Engineer: The target is the SH2 domain of mouse SH3 domain-binding protein 2.

Target sequence: VFVNTTESCEVERLFKATDPRGEPQDGLYCIRNSSTKSGKVLVVWDESSNKVRNYRIFEKDSKFYLEGEVLFASVGSMVEHYHTHVLPSHQSLLLRHPY

Starting antibody Fv: VH: QITLKESGPTLVKPTQTLTLTCTFSGFSLATNAVEVSWIRQPPGKALEWLASILLDGRKYNNPSLKSRLTVTKDTSKNQVVLTMTNMDPVDTATYYCARELPLFENDRILGVWGQGTLVTVSS VL: DIQMTQSPSSLSTSVGDRVTITCRASQGIDDYLAWYQQKPGKAPKLLIYAASFLQSGVASRFSGSGSGTDFTFTISSLQPEDVATYFCQQGYSTSITFGQGTKLEIK

This is the structural model for those sequences.
Amino acid sequence: VFVNTTESCEVERLFKATDPRGEPQDGLYCIRNSSTKSGKVLVVWDESSNKVRNYRIFEKDSKFYLEGEVLFASVGSMVEHYHTHVLPSHQSLLLRHPY
Amino acid sequence: QITLKESGPTLVKPTQTLTLTCTFSGFSLATNAVEVSWIRQPPGKALEWLASILLDGRKYNNPSLKSRLTVTKDTSKNQVVLTMTNMDPVDTATYYCARELPLFENDRILGVWGQGTLVTVSS
Amino acid sequence: DIQMTQSPSSLSTSVGDRVTITCRASQGIDDYLAWYQQKPGKAPKLLIYAASFLQSGVASRFSGSGSGTDFTFTISSLQPEDVATYFCQQGYSTSITFGQGTKLEIK
């Protein structure tokens, strides 16, 4: 699930390479380090927009979250949650397929 | 419920330095991720972004005003401070602080705004 | 800097009408575009971000679309409380820029 790059464009290229026509499956996801500092980013292919979505992963008091209302004990439990719950501020995007 | 309030002088003389403070309520800067921008609006004119301070300590200043602007964060007072040097009558505007929406990496969105404070620069 | 050009600069229409405002960026900005409402004497209020995502608590009659350089903001059925100035804003570059604004009035 982790991809060793800090660049959004690299992940987008990797995602597009998973399909011969450059059309990744909706909800294809990975985690990478942030390009600017020690934080992490949840990267998800959004088919409806034909682009990656780069959700910031925040840490507060040893908990993790994408937005301030839902906290998780680990990044793993956060990922598990969003397999069945729509990602913040999206109508239908789920974590469907680990890269 | 997070709110922001700008405070500082409402009248400043030309060449003086303006210091404005953005105070957060319902939200602690010490324990929460926060990124703040300063924006101004001359009477009857468009909004102009001034400067931002990001969570990672990065600071961005409007290139046209770059050397005049300093933004700092004081978590102990729950404040973000804008300093703008060498004020001129053309700098008369309403000044706003805004908290950036902390959702996506590298998409700058101004989620919650303060009420604004009018600063007049006049002899 | 990325320049944002709004049209029209002002618009007068009737309650219940469909309102359309456009915003054009001087270069591609993906969908990194927000729309704000500003009533006289008040701060801007975020309505839409990422071109089409409705901010929490914002009425569903507001919508947005577009990507790249051309963006559209729509009010499906104008209400009296929608009288305001509307601004677009790009969030793509480190230097935030705004459109010039569109003043919306009721006939």

Analyst: Every structure and binding outcome here is computed, not measured.

Engineer: With each chain numbered sequentially, H: and L: marking the antibody's heavy and light chains, and target residues unprefixed, what do H:F104W, H:I109A and L:F53Y do?

Analyst: H:Phe104 rests against Arg53 and Tyr55, L:Phe53 against Ser89 and His90, and H:Ile109 has no stable contact. Predicted affinity is essentially unchanged, so the starting design remains the baseline. H:Trp104 adds Asn54 to the old contacts and L:Tyr53 hydrogen-bonds to Arg53, but H:Glu105 loses a bond to the Ser35 backbone. Gains and losses may cancel.

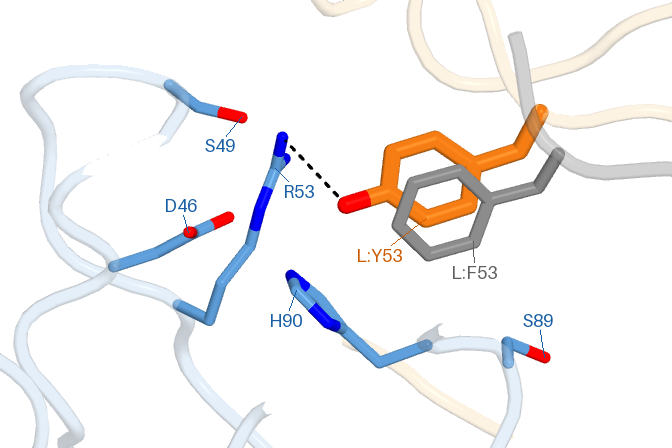
L:F53Y near Arg53, Ser89 and His90, with the old side chain gray, the new one orange and target residues blue. Dashes in these pictures mark polar contacts in a single prediction; the text follows the consensus of the predictions, so the two can differ.

Engineer: What about H:E35Y with H:L55D?

Analyst: H:Glu35 forms a salt bridge with Arg56, while H:Leu55 grazes Arg56 and Phe58. The pair is computed to be unfavorable. H:Asp55 takes over the bridge and H:Tyr35 hydrogen-bonds to Lys37 and Arg56, but H:Asn32 loses its bond to Lys60. Relocating the charge may disturb neighboring contacts.

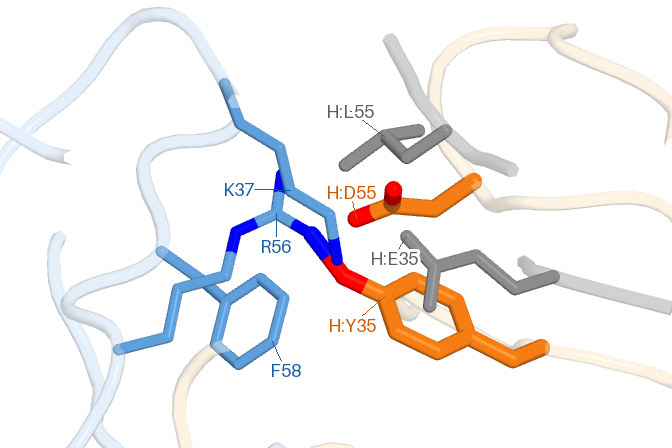
H:E35Y and H:L55D with Lys37, Arg56 and Phe58.

Engineer: How do H:L103V, H:F104Y, H:E105D and L:Y32P fare?

Analyst: H:Leu103 touches Tyr55 and Pro88, beside H:Phe104. H:Glu105 pairs with Arg32 and hydrogen-bonds to Ser34 and Ser35, and L:Tyr32 brushes Lys51. Predicted affinity decreases sharply. The antibody shifts, and the replaced heavy-chain residues lose Pro88, Arg53 and Ser35. Shorter side chains at H:103 and H:105 may fit poorly, though no replacement is isolated.

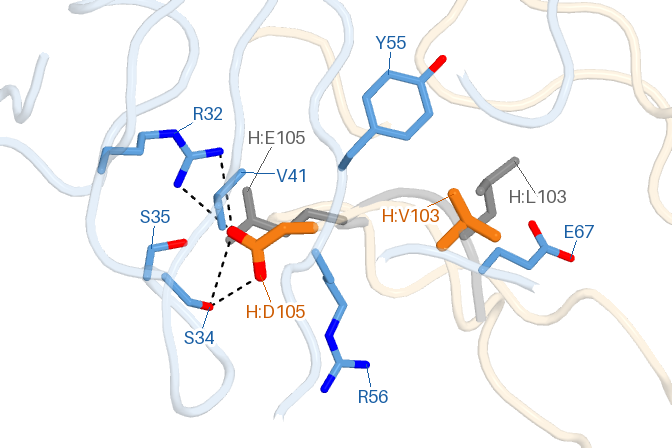
H:E105D and H:L103V with Arg32, Ser34, Tyr55 and Arg56.

Engineer: And H:T31W with H:F104K?

Analyst: H:Thr31 just reaches Lys60, and H:Phe104 lies against Arg53 and Tyr55. By the model, this variant is far less likely to bind. H:Trp31 meets Lys60 and Leu71, but H:Lys104 only skims Asn54, the pose moves, and H:Glu105 loses its backbone pairing with Asn54. A positive charge probably suits the vicinity of Arg53 poorly.

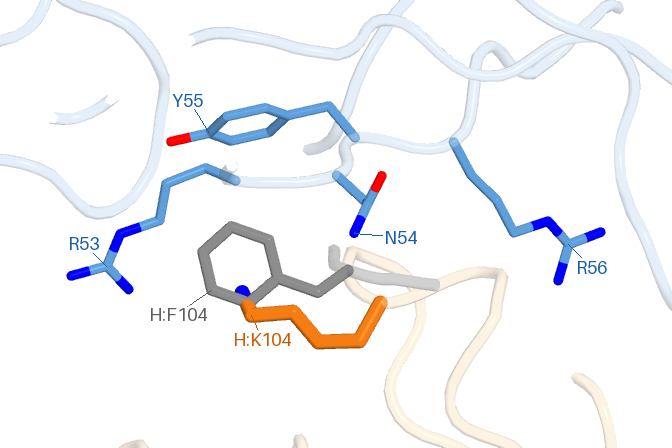
H:F104K with Arg53, Asn54 and Tyr55.

Engineer: What happens with H:F104S and L:F53Y?

Analyst: The two phenylalanines cover Arg53, Tyr55, Ser89 and His90 between them. The pair is computed to be strongly unfavorable, and no reliable binding arrangement emerges. Since L:F53Y is tolerated in the first round, losing the H:104 ring is the likelier cause.

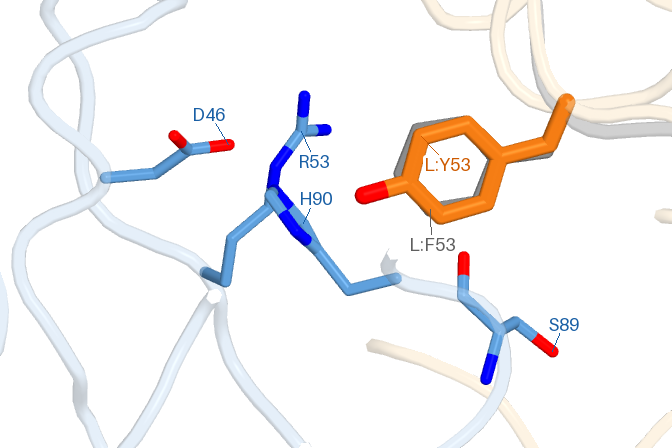
L:F53Y, overlaid on the earlier design's pose, with Arg53, Ser89 and His90.

Engineer: What comes of H:E35D, H:P102M and L:T94Y?

Analyst: H:Glu35 pairs with Arg56, H:Pro102 touches Phe58, and L:Thr94 has no lasting contact. Predicted affinity increases, and all three enter the baseline. H:Met102 still meets Phe58, H:Asp35 loses the salt bridge, and L:Tyr94 finds no partner. Flexible methionine might fit the ring better, but the contacts do not explain the gain.

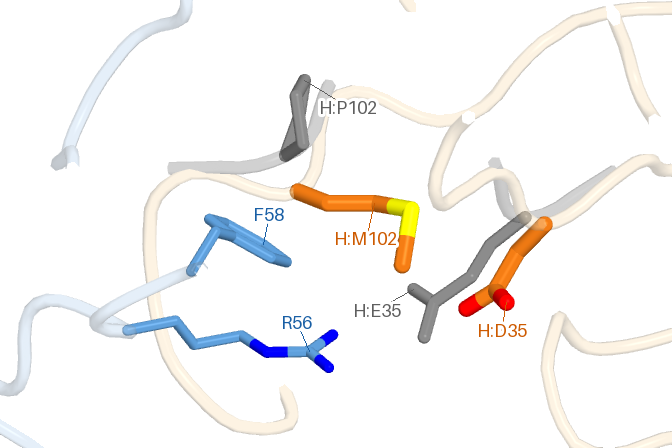
H:P102M and H:E35D with Arg56 and Phe58.

Engineer: On that baseline, what about H:N32H, H:F104L and L:F53H?

Analyst: H:Asn32 hydrogen-bonds to Lys60, H:Phe104 touches Arg53 and Tyr55, and L:Phe53 touches Arg53, Ser89 and His90. There is a large decrease in predicted affinity. H:His32 loses Lys60 and H:Leu104 retains only Tyr55, although L:His53 bonds to Asp46. Hydrophobicity alone may be insufficient at H:104, but the other replacements could contribute.

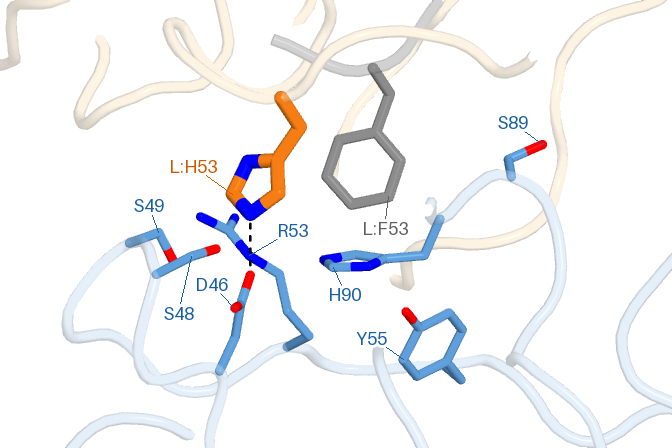
L:F53H with Asp46, Arg53 and His90.

Engineer: And H:N32W with H:F104E?

Analyst: These again replace the partner of Lys60 and the ring against Arg53 and Tyr55. The model makes binding less likely. Yet H:Trp32 spreads over Lys60, Tyr65, Glu69 and Leu71, and H:Glu104 forms a salt bridge with Arg53 and bonds to Asn54 and His90. Those gains may not repay losing Tyr55 and stripping water from a carboxylate.

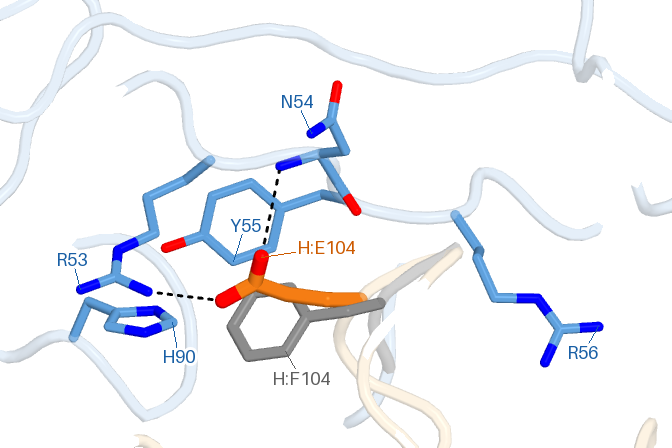
H:F104E with Arg53, Asn54, Tyr55 and His90.

Engineer: How about H:F104N, H:E105Y, L:S52T and L:Y94Q?

Analyst: H:Phe104 covers Arg53 and Tyr55, and H:Glu105 engages Arg32, Ser34 and Ser35. L:Ser52 grazes Arg53, while L:Tyr94 has no stable partner. The set is computed to be highly unfavorable, and its placement is too uncertain to read contacts. Removing both the ring and the charge that complements Arg32 probably dismantles the center of the interface.

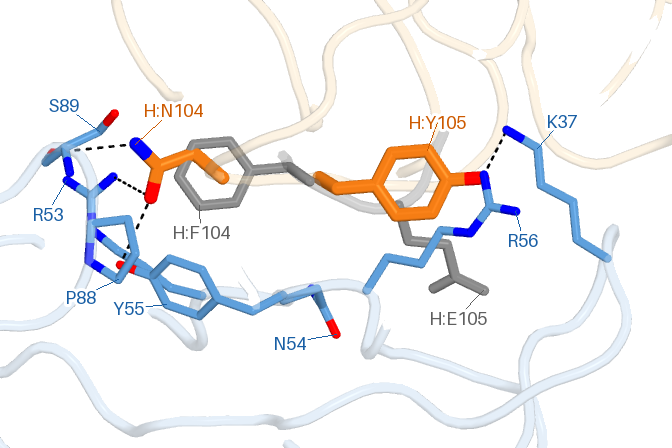
H:E105Y and H:F104N with Lys37, Arg53, Asn54 and Tyr55.

Engineer: What do H:L29I, H:A33P, H:Y60R and L:F53I do?

Analyst: H:Ala33 touches Phe58, and L:Phe53 touches Arg53, Ser89 and His90; the others lack steady contacts. Predicted affinity holds about level, so the baseline stays. H:Pro33 keeps Phe58, while L:Ile53 merely brushes Ser89, suggesting that the light-chain ring is dispensable.

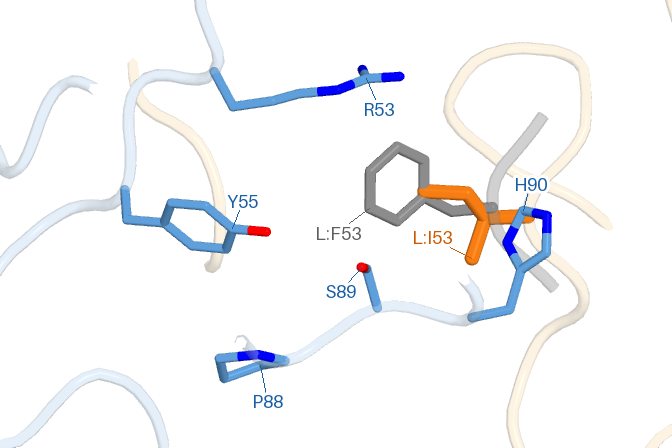
L:F53I with Arg53, Ser89 and His90.

Engineer: What follows from H:N32G, H:M102A, L:F53Y and L:Y94S?

Analyst: H:Asn32 bonds to Lys60, H:Met102 meets Phe58, L:Phe53 has the contacts just described, and L:Tyr94 has none. Predicted affinity decreases. H:Gly32 loses Lys60, although H:Ala102 keeps Phe58 and L:Tyr53 bonds to Asp46, Arg53 and His90. Trimming the heavy-chain side chains may cost more than these polar contacts return.

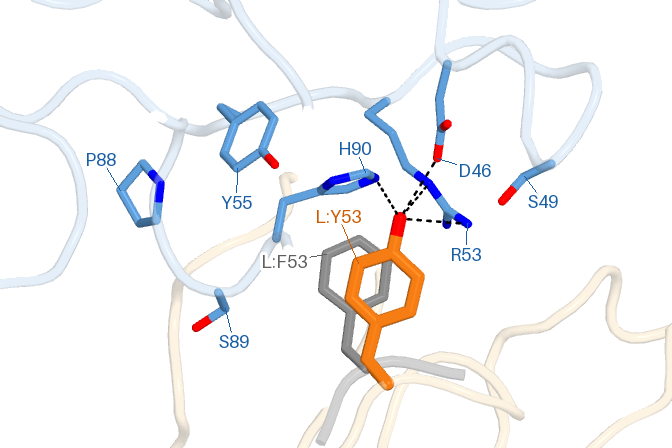
L:F53Y with Asp46, Arg53 and His90.

Engineer: And H:N106D with L:F53I?

Analyst: H:Asn106 hydrogen-bonds to Ser35, and L:Phe53 lies against Arg53, Ser89 and His90. The pair is computed to be favorable and joins the baseline. H:Asp106 bonds to Asn54, L:Ile53 makes only glancing contact, and H:Asp35 gains a salt bridge with Arg56, while H:Glu105 releases Ser35. Extra negative charge may suit this basic surface, but neither replacement is tested alone.

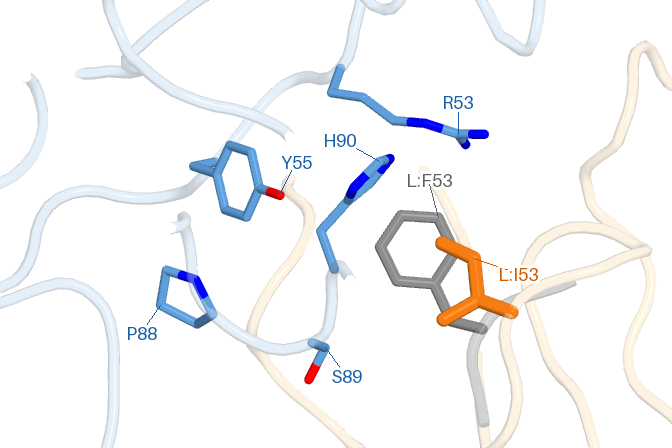
L:F53I with Arg53, Tyr55 and Ser89.

Engineer: What about H:M102P, H:D106N, L:Y32D and L:I53F?

Analyst: H:Met102 touches Phe58 and H:Asp106 bonds to Asn54. L:Tyr32 skims Lys51, as L:Ile53 does Arg53 and Ser89. Binding becomes much less likely, by the model. H:Pro102 keeps Phe58, H:Asn106 switches to Thr36, L:Phe53 meets Arg53 and His90, and L:Asp32 finds no partner. H:Asn32 also loses its Lys60 bond. Undoing earlier replacements may matter, but so may the new aspartate.

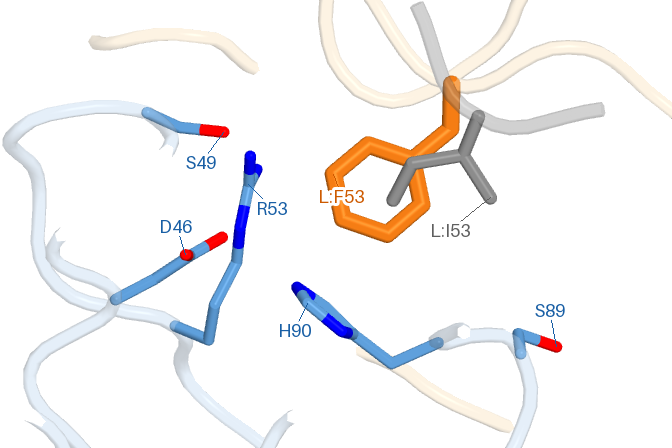
L:I53F with Arg53, Ser89 and His90.

Engineer: How do H:F104Y and L:D31Y turn out?

Analyst: H:Phe104 rests on Arg53 and Tyr55, and L:Asp31 forms salt bridges with Lys51 and Arg53. Predicted affinity decreases steeply. H:Tyr104 keeps only Tyr55, while L:Tyr31 touches Lys51 and bonds to the Val52 backbone. The lost salt bridges are a plausible cause, though the added hydroxyl at H:104 may also hurt.

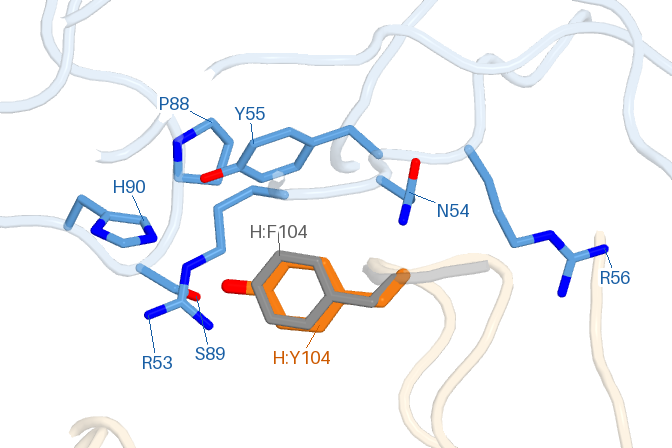
H:F104Y with Arg53, Asn54 and Tyr55.

Engineer: What happens with H:L29I, H:A33P, H:R108N and L:Y32A?

Analyst: H:Ala33 meets Phe58 and L:Tyr32 grazes Lys51; H:Leu29 and H:Arg108 have no lasting contacts. By the model, this variant is more likely to bind, and it becomes the baseline. H:Asn108 hydrogen-bonds to Lys37, H:Pro33 keeps Phe58, and H:Tyr60 gains a bond to the Thr36 backbone. Exchanging a positive charge for an amide near Lys37 may help, though the credit belongs to the set.

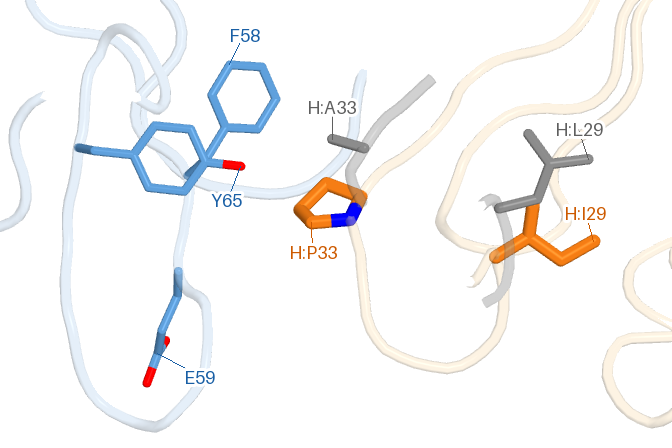
H:A33P and H:L29I with Phe58, Glu59 and Tyr65.

Engineer: And H:D106N with L:I53F?

Analyst: H:Asp106 bonds to Asn54, and L:Ile53 now rests against Ser89. The reversal is computed to be roughly neutral, leaving the baseline in place. H:Asn106 bonds to Thr36, L:Phe53 meets Arg53, and L:Asp30 gains a salt bridge with Lys51. Alternative contacts apparently compensate in this background.

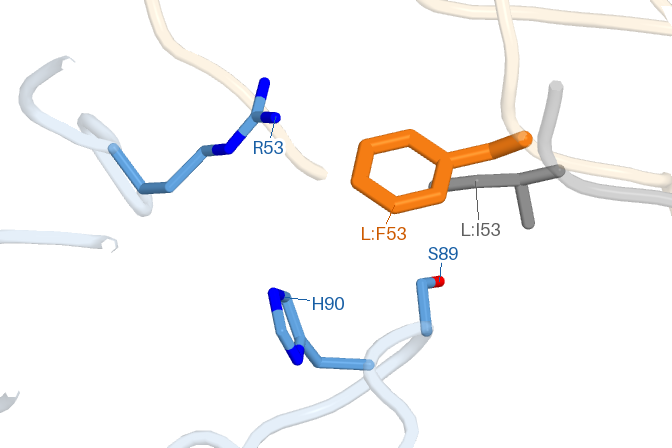
L:I53F beside Arg53, Ser89 and His90.

Engineer: What do H:N32H, H:M102T and H:F104R do?

Analyst: The old residues contact Lys60, Phe58 and Tyr55, respectively. Predicted affinity decreases greatly. H:His32 retains Lys60, but H:Thr102 trades Phe58 for a backbone bond to Arg56, and H:Arg104, still against Tyr55, sits close to Arg53. Charge repulsion and lost nonpolar packing probably both contribute.

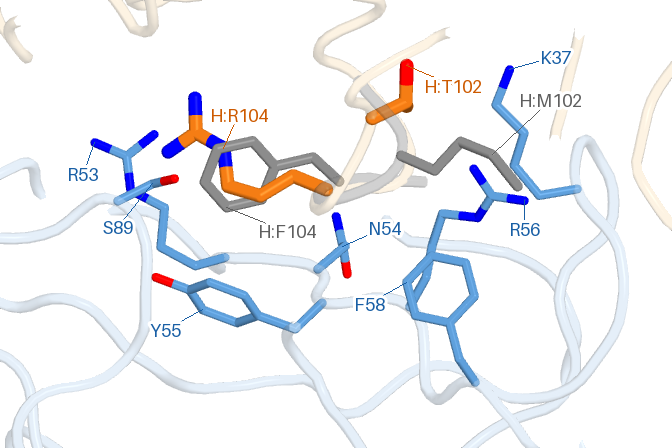
H:F104R and H:M102T with Arg53, Tyr55, Arg56 and Phe58.

Engineer: Which design is best overall?

Analyst: The baseline from round fifteen, whose predicted affinity is far above the start's and whose interface is modelled with confidence. It carries H:L29I, H:A33P, H:E35D, H:P102M, H:N106D, H:R108N, L:Y32A, L:F53I and L:T94Y.

Final sequence: VH: QITLKESGPTLVKPTQTLTLTCTFSGFSIATNPVDVSWIRQPPGKALEWLASILLDGRKYNNPSLKSRLTVTKDTSKNQVVLTMTNMDPVDTATYYCARELMLFEDDNILGVWGQGTLVTVSS VL: DIQMTQSPSSLSTSVGDRVTITCRASQGIDDALAWYQQKPGKAPKLLIYAASILQSGVASRFSGSGSGTDFTFTISSLQPEDVATYFCQQGYSYSITFGQGTKLEIK

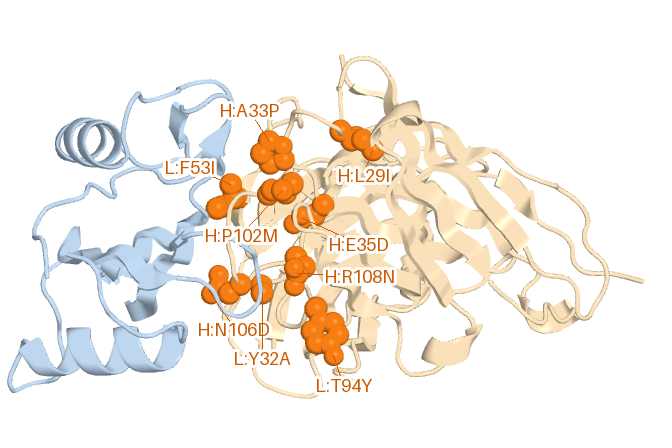
The final complex, with the target pale blue, the binder pale orange and side chains that differ from the start as orange spheres.

Engineer: What does this target want from a binder?

Analyst: The predictions favor a heavy-chain CDR3 loop whose backbone pairs with the target strand at Asn54 and Arg56. Its core is H:Leu103 against Tyr55 and Pro88, H:Phe104 against Tyr55, and H:Glu105 reaching Arg32 and Ser34. At H:104, only tryptophan appears without a predicted loss, although every replacement there comes with others.

Around that core, they favor acidic or neutral polar partners for the target's positive charges: L:Asp31 for Lys51 and Arg53, H:Asp35 for Arg56, H:Asn32 for Lys60 and H:Asn108 for Lys37. Nonpolar H:Met102 and H:Pro33 cover Phe58. H:106 and L:53 seem more forgiving, accepting aspartate or asparagine and isoleucine or phenylalanine, respectively.

They disfavor designs that put small or charged residues at H:104, especially positive ones, shorten or neutralize H:Glu105, or remove the charge of L:Asp31. Extra hydrogen bonds at the edges do not restore predicted affinity when the core is disturbed.